# Side-chain swaps in a minibinder against a BrnT family toxin

The target is a bacterial BrnT family toxin.

Target sequence: MNPNFEWDEEKAETNLKQHKVSFDEGATVFSDPFSITIPDPDHSTDEERDLDIGTSDKGRILVVSYTERGTNIRIISCRKAEPTERRRYEEGNDQDDTDDRG

Starting binder sequence: SARRFVARVKRELADALETSTAAENREKLLFYKNLSRLYFRQNPDAKAEREELDAYMYSVRERIIRMEQ

Predicted structure:
Amino acid sequence: MNPNFEWDEEKAETNLKQHKVSFDEGATVFSDPFSITIPDPDHSTDEERDLDIGTSDKGRILVVSYTERGTNIRIISCRKAEPTERRRYEEGNDQDDTDDRG
Amino acid sequence: SARRFVARVKRELADALETSTAAENREKLLFYKNLSRLYFRQNPDAKAEREELDAYMYSVRERIIRMEQ
């Protein structure tokens, strides 16, 4: 079962220039069974947004912001994961309990 | 109901962990992640159930990673 994707083409072009990640590559994160879905913080928008962290088809770890529209996934932005996000994805959710910094 | 949906997905994934290869478990995890998105899109009030299932699927992910080590 593969979702269908949609996006605003102008945002995709801006995102590519700013983050050097195409939305086409971002969509491939949704084929990563090991991706992590994190609900976005509380928004005052009409639509809920989620963040997925996963490996793209080019082997990069990306963070994809999206919302669900019917059976489609609308991609809002994508970027490379920051070091903390990458570590969370690679380490399988704090398997190392020795990170005790407050 | 959302409770029944969560229980069903948990059962399917738990059974797969006991009976299937890591590769098969990866495919099942992806399938149920996508199914969960569809279900909770149509059941937006079931937020506690969504959180519960997301946490469970995350634990399944961790189990599969360890199977491959």

All structures and effects on binding here are computational calls, drawn from how a prediction model judged the interface rather than from measurements.

## 1. L30→I

The binder swap L30→I was predicted to be harmful relative to the starting design, which served as the reference, or best design so far. Isoleucine kept this helix 2 position hydrophobic but moved the branch closer to the backbone. Neither version docked convincingly, so contacts could not explain the difference.

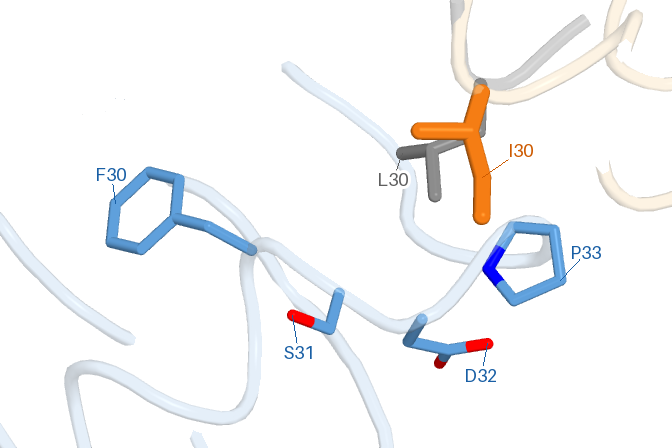
L30→I near target F30, S31, D32 and P33, with the old side chain gray, the new one orange and target residues blue. Here and below, any dashes link polar atoms that lie close in one sampled model; only those that persist from model to model count as bonds in the text.

## 2. L30→D + L35→T + E62→D

Computed binding went down with L30→D + L35→T + E62→D. Two helix 2 leucines became polar, and an acidic side chain on helix 3 was shortened. Losing hydrophobic surface may have mattered, but with no reliable placement before or after, no single swap could be blamed.

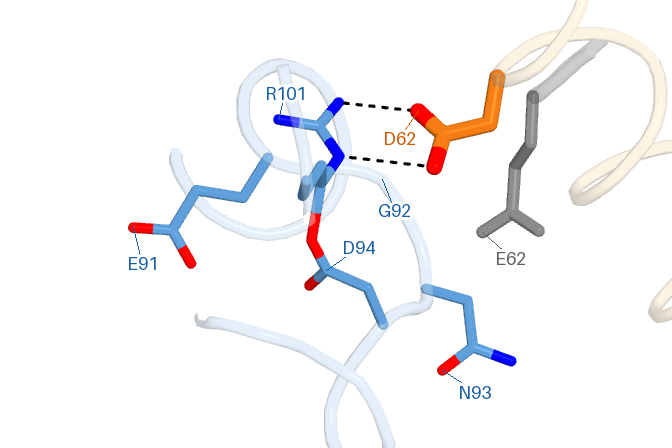
E62→D with target E91, G92, N93, D94 and R101.

## 3. F31→E

F31→E was predicted to be harmless, though no improvement. Trading an aromatic ring on helix 2 for a negative charge was a big chemical change, but both complexes were too uncertain to show what the position needed. The swap was not kept.

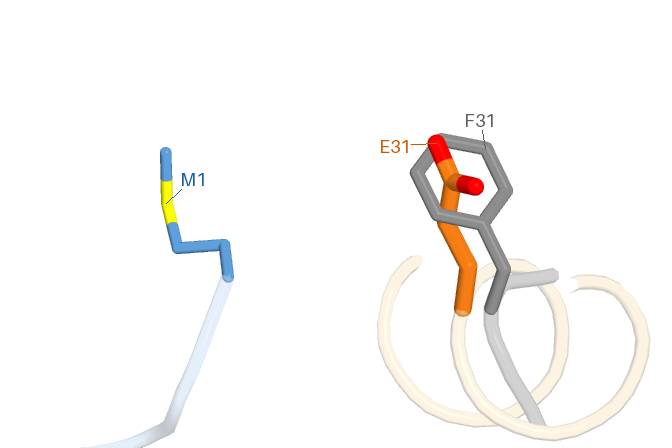
F31→E beside target M1.

## 4. Y58→S

For Y58→S, the predicted effect was negative. Serine removed a broad aromatic surface from helix 3 and generally favors helices less than tyrosine does. Either could have contributed, although neither design offered dependable contacts to check.

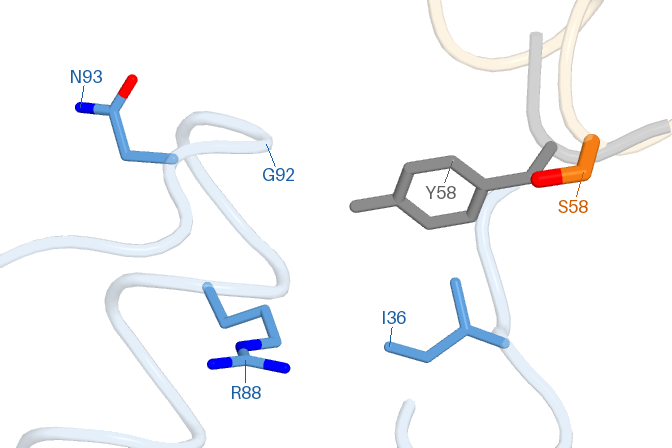
Y58→S with target I36, R88, G92 and N93.

## 5. K33→Q

K33→Q was expected to give a weaker binder. This helix 2 position lost its positive charge while remaining able to form hydrogen bonds. The docking stayed uncertain, leaving the cause unresolved.

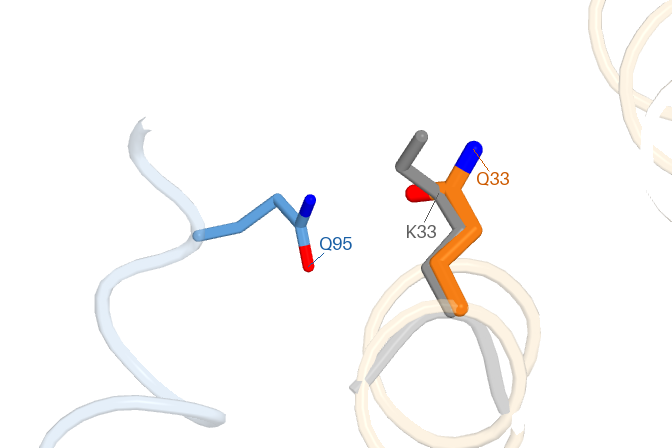
K33→Q and target Q95, with the old binder laid onto the new pose.

## 6. R37→P

R37→P was predicted to impair binding. Proline lacks the backbone NH needed for helical hydrogen bonding, so it may have distorted helix 2 as well as removing a charge. There was no trustworthy interface to confirm this, and the starting design remained the reference.

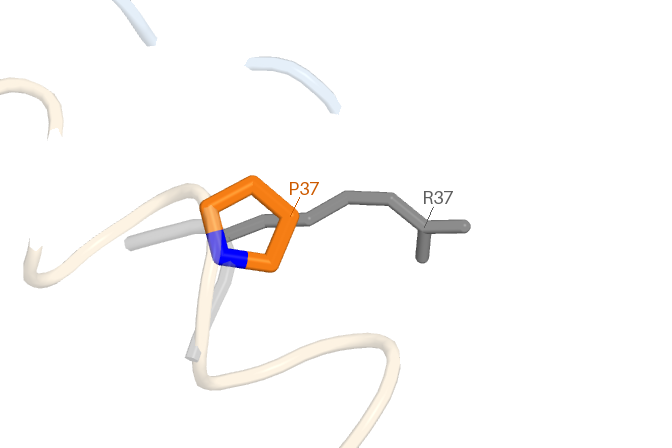
R37→P, with the old binder laid onto the new pose and no target residue close enough to draw.

## 7. R26→K + Y58→F + I65→R

Computed binding went up with R26→K + Y58→F + I65→R, and this design became the reference. The binder now settled into a well-defined position. On helix 2, K26 lay against target P33 and F34. On helix 3, F58 met target I36 and G92, while R65 rested on target F34 and hydrogen-bonded to the backbone of target E90.

The chemistry looked suitable. Phenylalanine offered a ring with no hydroxyl to bury, and the long stems of lysine and arginine could cover hydrophobic surface while leaving their charged tips free. Because the swaps arrived together, none could take sole credit.

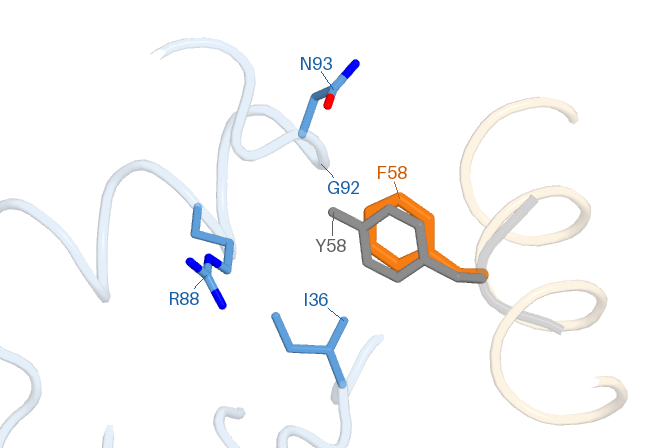
Y58→F with target I36, R88, G92 and N93.

## 8. R37→L

R37→L was predicted to be very harmful. In the reference, R37 reached from helix 2 to touch target F30 and E68 and form a salt bridge with target D52. With leucine, the binder no longer had a credible placement. A shorter, uncharged side chain probably could not serve this partly acidic patch.

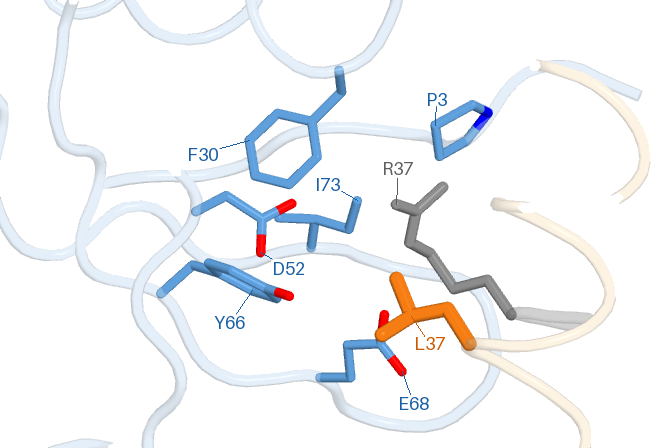
R37→L with target P3, F30, D52, Y66, E68 and I73.

## 9. E68→Q

Swapping the binder's E68→Q left computed binding about level. This residue, at the end of helix 3, only grazed target F34, and glutamine did the same. Charge seemed to matter little at such a peripheral spot, and the reference kept its glutamate.

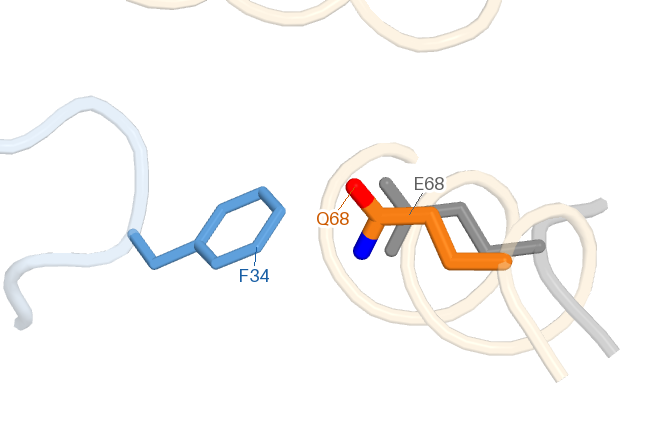
Binder E68→Q beside target F34.

## 10. R65→L

The predicted effect of R65→L was negative. Arginine had both covered target F34 and hydrogen-bonded to the backbone of target E90. Leucine's side chain could not make that bond, and the docking became uncertain. Together with the uncertain docking of the earlier I65 designs, this suggested that the position needed reach and a polar tip as well as hydrophobic surface.

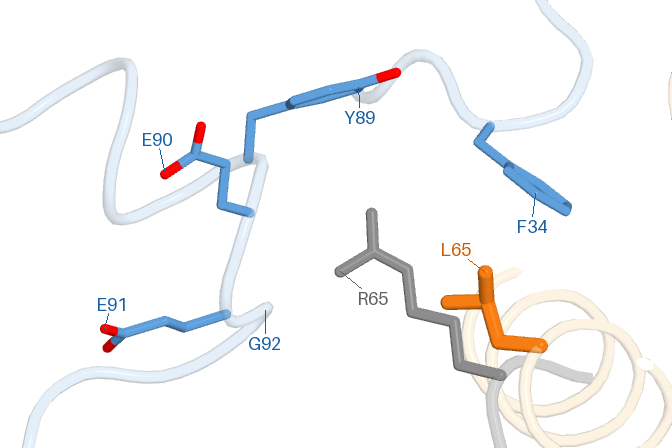
R65→L with target F34, Y89, E90, E91 and G92.

## 11. R37→P

R37→P, now made in the updated reference, was predicted to impair binding severely. Arginine's salt bridge to target D52 and its contacts with target F30 and E68 were lost, along with any reliable placement. Helix distortion may have contributed, but helix-friendly leucine had also fared badly, pointing to the loss of arginine itself.

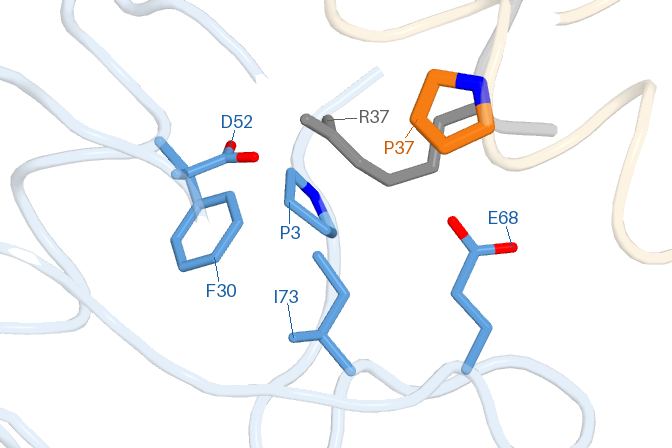
R37→P with target P3, F30, D52, E68 and I73, the variant laid onto the earlier design's pose.

## 12. E62→N

E62→N was predicted to be helpful and was carried into a new reference. Glutamate at this helix 3 position had made no lasting contact, whereas asparagine sat against target G92. A shorter, neutral side chain may have fitted more easily beside that loop, and dropping the charge may have eased repulsion from nearby target E90 and E91.

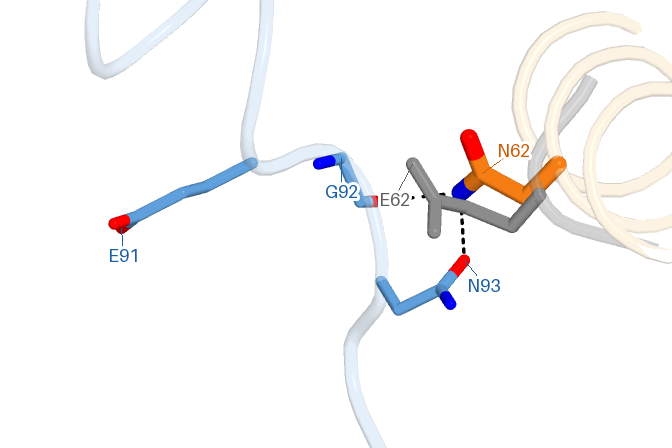
E62→N with target E91, G92 and N93.

## 13. F58→W

With F58→W, computed binding went down. In this reference, phenylalanine touched target I36. Tryptophan kept that contact and also reached target E91 and G92, so lost contacts did not explain the result. The larger ring may have crowded the loop. Since small serine had also done poorly in the starting design, a medium-sized ring seemed the best fit.

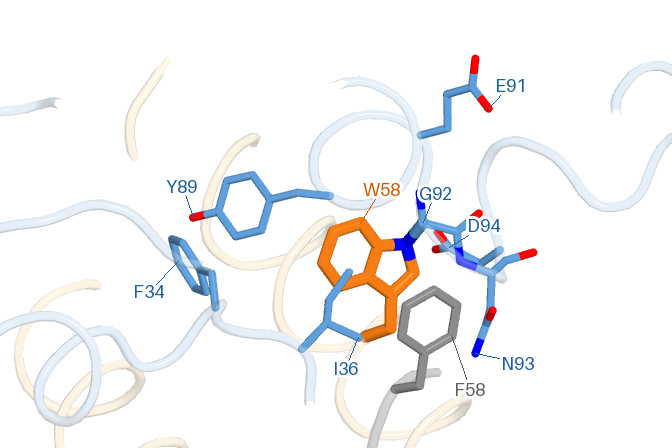
F58→W with target F34, I36, Y89, E91, G92, N93 and D94.

## 14. R37→L

Repeated in the reference carrying N62, R37→L was expected to give a much weaker binder. Here arginine had formed salt bridges with both target D52 and E68. This time the variant stayed docked, with leucine against target E68 and I73, and binder K47 gained a salt bridge to target E48. Neither apparently made up for removing the long, positive side chain from the acidic patch.

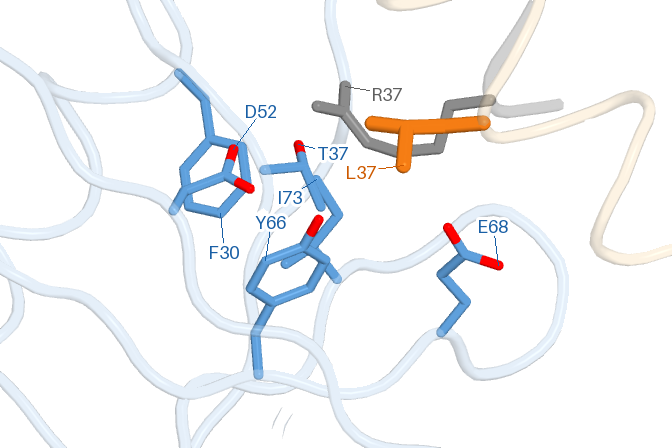
R37→L with target F30, T37, D52, Y66, E68 and I73.

## 15. D54→L

D54→L was predicted to improve binding greatly, making this design the reference. Aspartate on helix 3 had found no steady partner, but leucine nestled against T37 and P39 on a target strand. The threonine methyl group and proline ring offered nonpolar surface, which plausibly suited leucine far better than a carboxylate that prefers water.

Binder K47 also gained a salt bridge with target E48. That pair had appeared in the unfavorable design 14 too, so the new hydrophobic contact seemed the likelier explanation.

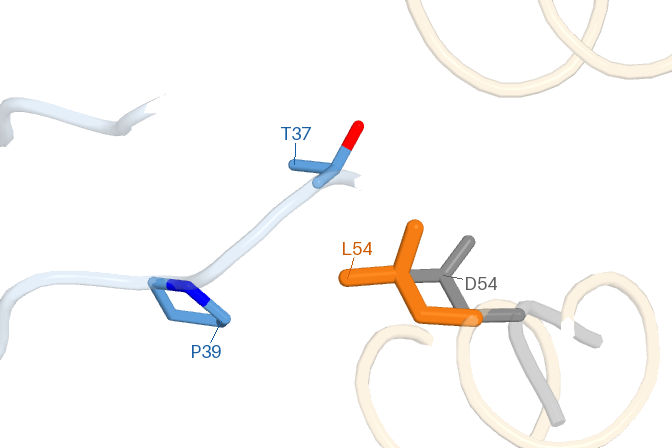
D54→L with target T37 and P39.

## 16. R37→E

Computed binding fell sharply with R37→E. In this reference, arginine lay against target E68 and I73 without a steady salt bridge, so those specific bonds were probably not its whole contribution. Glutamate brought a negative charge toward target E68, and the binder lost its defined placement. Repulsion was a reasonable inference, consistent with every replacement here having removed the positive charge and fared worse.

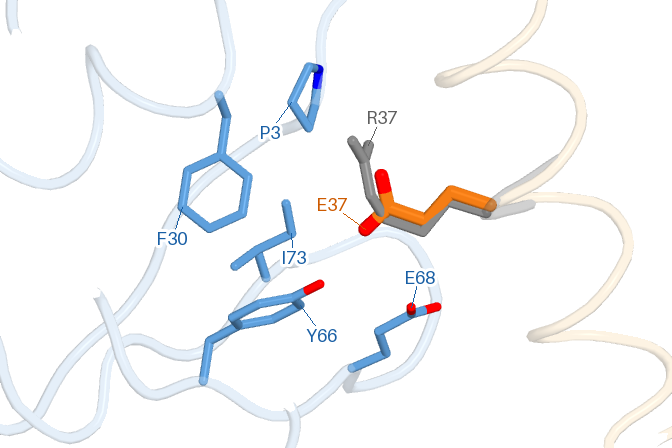
R37→E with target P3, F30, Y66, E68 and I73, the variant laid onto the earlier design's pose.

## 17. E24→Q + N34→T + A48→G

The combination E24→Q + N34→T + A48→G was predicted to be harmless but brought no clear gain, and was not kept. Binder positions 24, on helix 2, and 48, on helix 3, had no persistent target contact before or after. On helix 2, N34 had touched target M1 and hydrogen-bonded to its backbone, while threonine kept only the touch. That bond seemed dispensable, although the swaps could have offset one another.

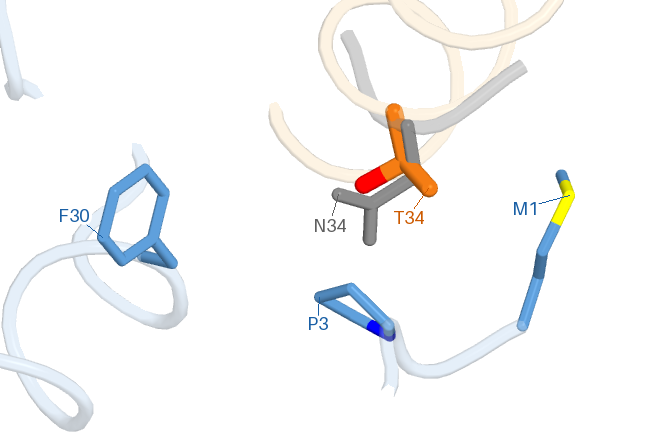
N34→T with target M1, P3 and F30.

## 18. E24→Q

On its own, E24→Q had a roughly neutral predicted effect, and the reference stood. Neither side chain engaged the target steadily, which likely explained why charge mattered so little. It also made this swap unlikely to have masked a large effect in design 17.

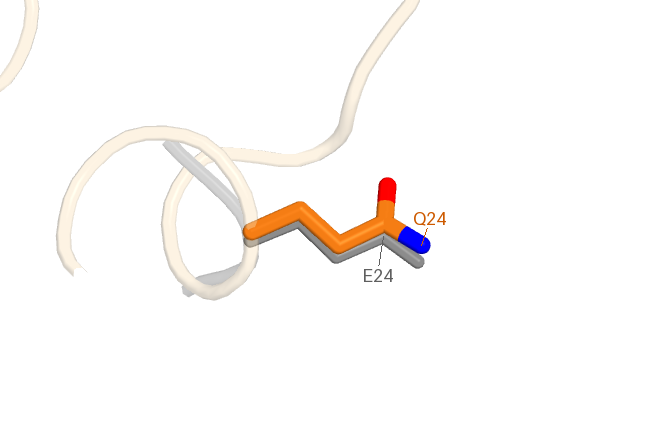
E24→Q, with no target residue close enough to draw.

## What this target wants from a binder

Design 15 was the best overall, carrying R26→K + D54→L + Y58→F + E62→N + I65→R. It had a confidently modelled interface and was predicted to bind far better than the start.

Final binder sequence: SARRFVARVKRELADALETSTAAENKEKLLFYKNLSRLYFRQNPDAKAEREELLAYMFSVRNRIRRMEQ

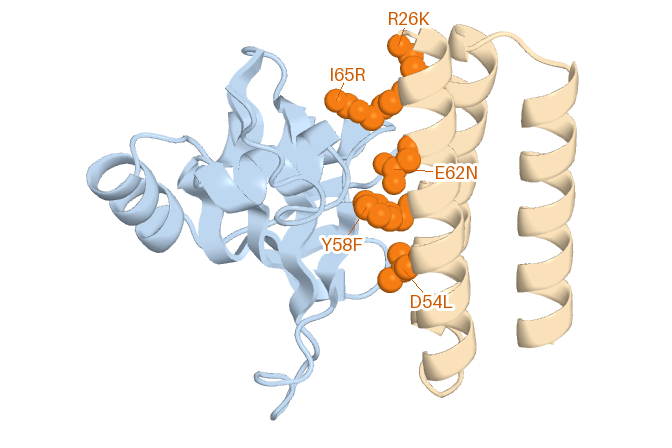
The whole final complex, with the target pale blue, the binder pale orange and side chains that differ from the start as orange spheres.

The predictions favor an interface carried by helices 2 and 3. Its best-supported features are arginine at binder position 37 beside target E68 and I73, leucine at 54 against target T37 and P39, and arginine at 65 spanning target F34 and the E90 backbone. They also favor a medium-sized aromatic ring at 58 over target I36, and neutral asparagine over glutamate at 62.

Other modelled contacts were less directly tested. Binder K26, R61 and I64 joined R65 around target F34, while binder L30 met target S31 and P33, and binder L35 and L38 covered target M1. Binder K33, R41 and R61 supplied hydrogen bonds to the target backbone, and binder K47 and R50 paired with target E48 and D50, respectively.

Overall, the predictions favor nonpolar side chains over the target's exposed hydrophobic patches, with long, positive ones reaching its acidic groups and backbone oxygens. They argue against leucine, proline or glutamate at binder position 37, aspartate at 54, serine or tryptophan at 58, and leucine at 65. Removing the charge at binder positions 24 or 68 made little predicted difference.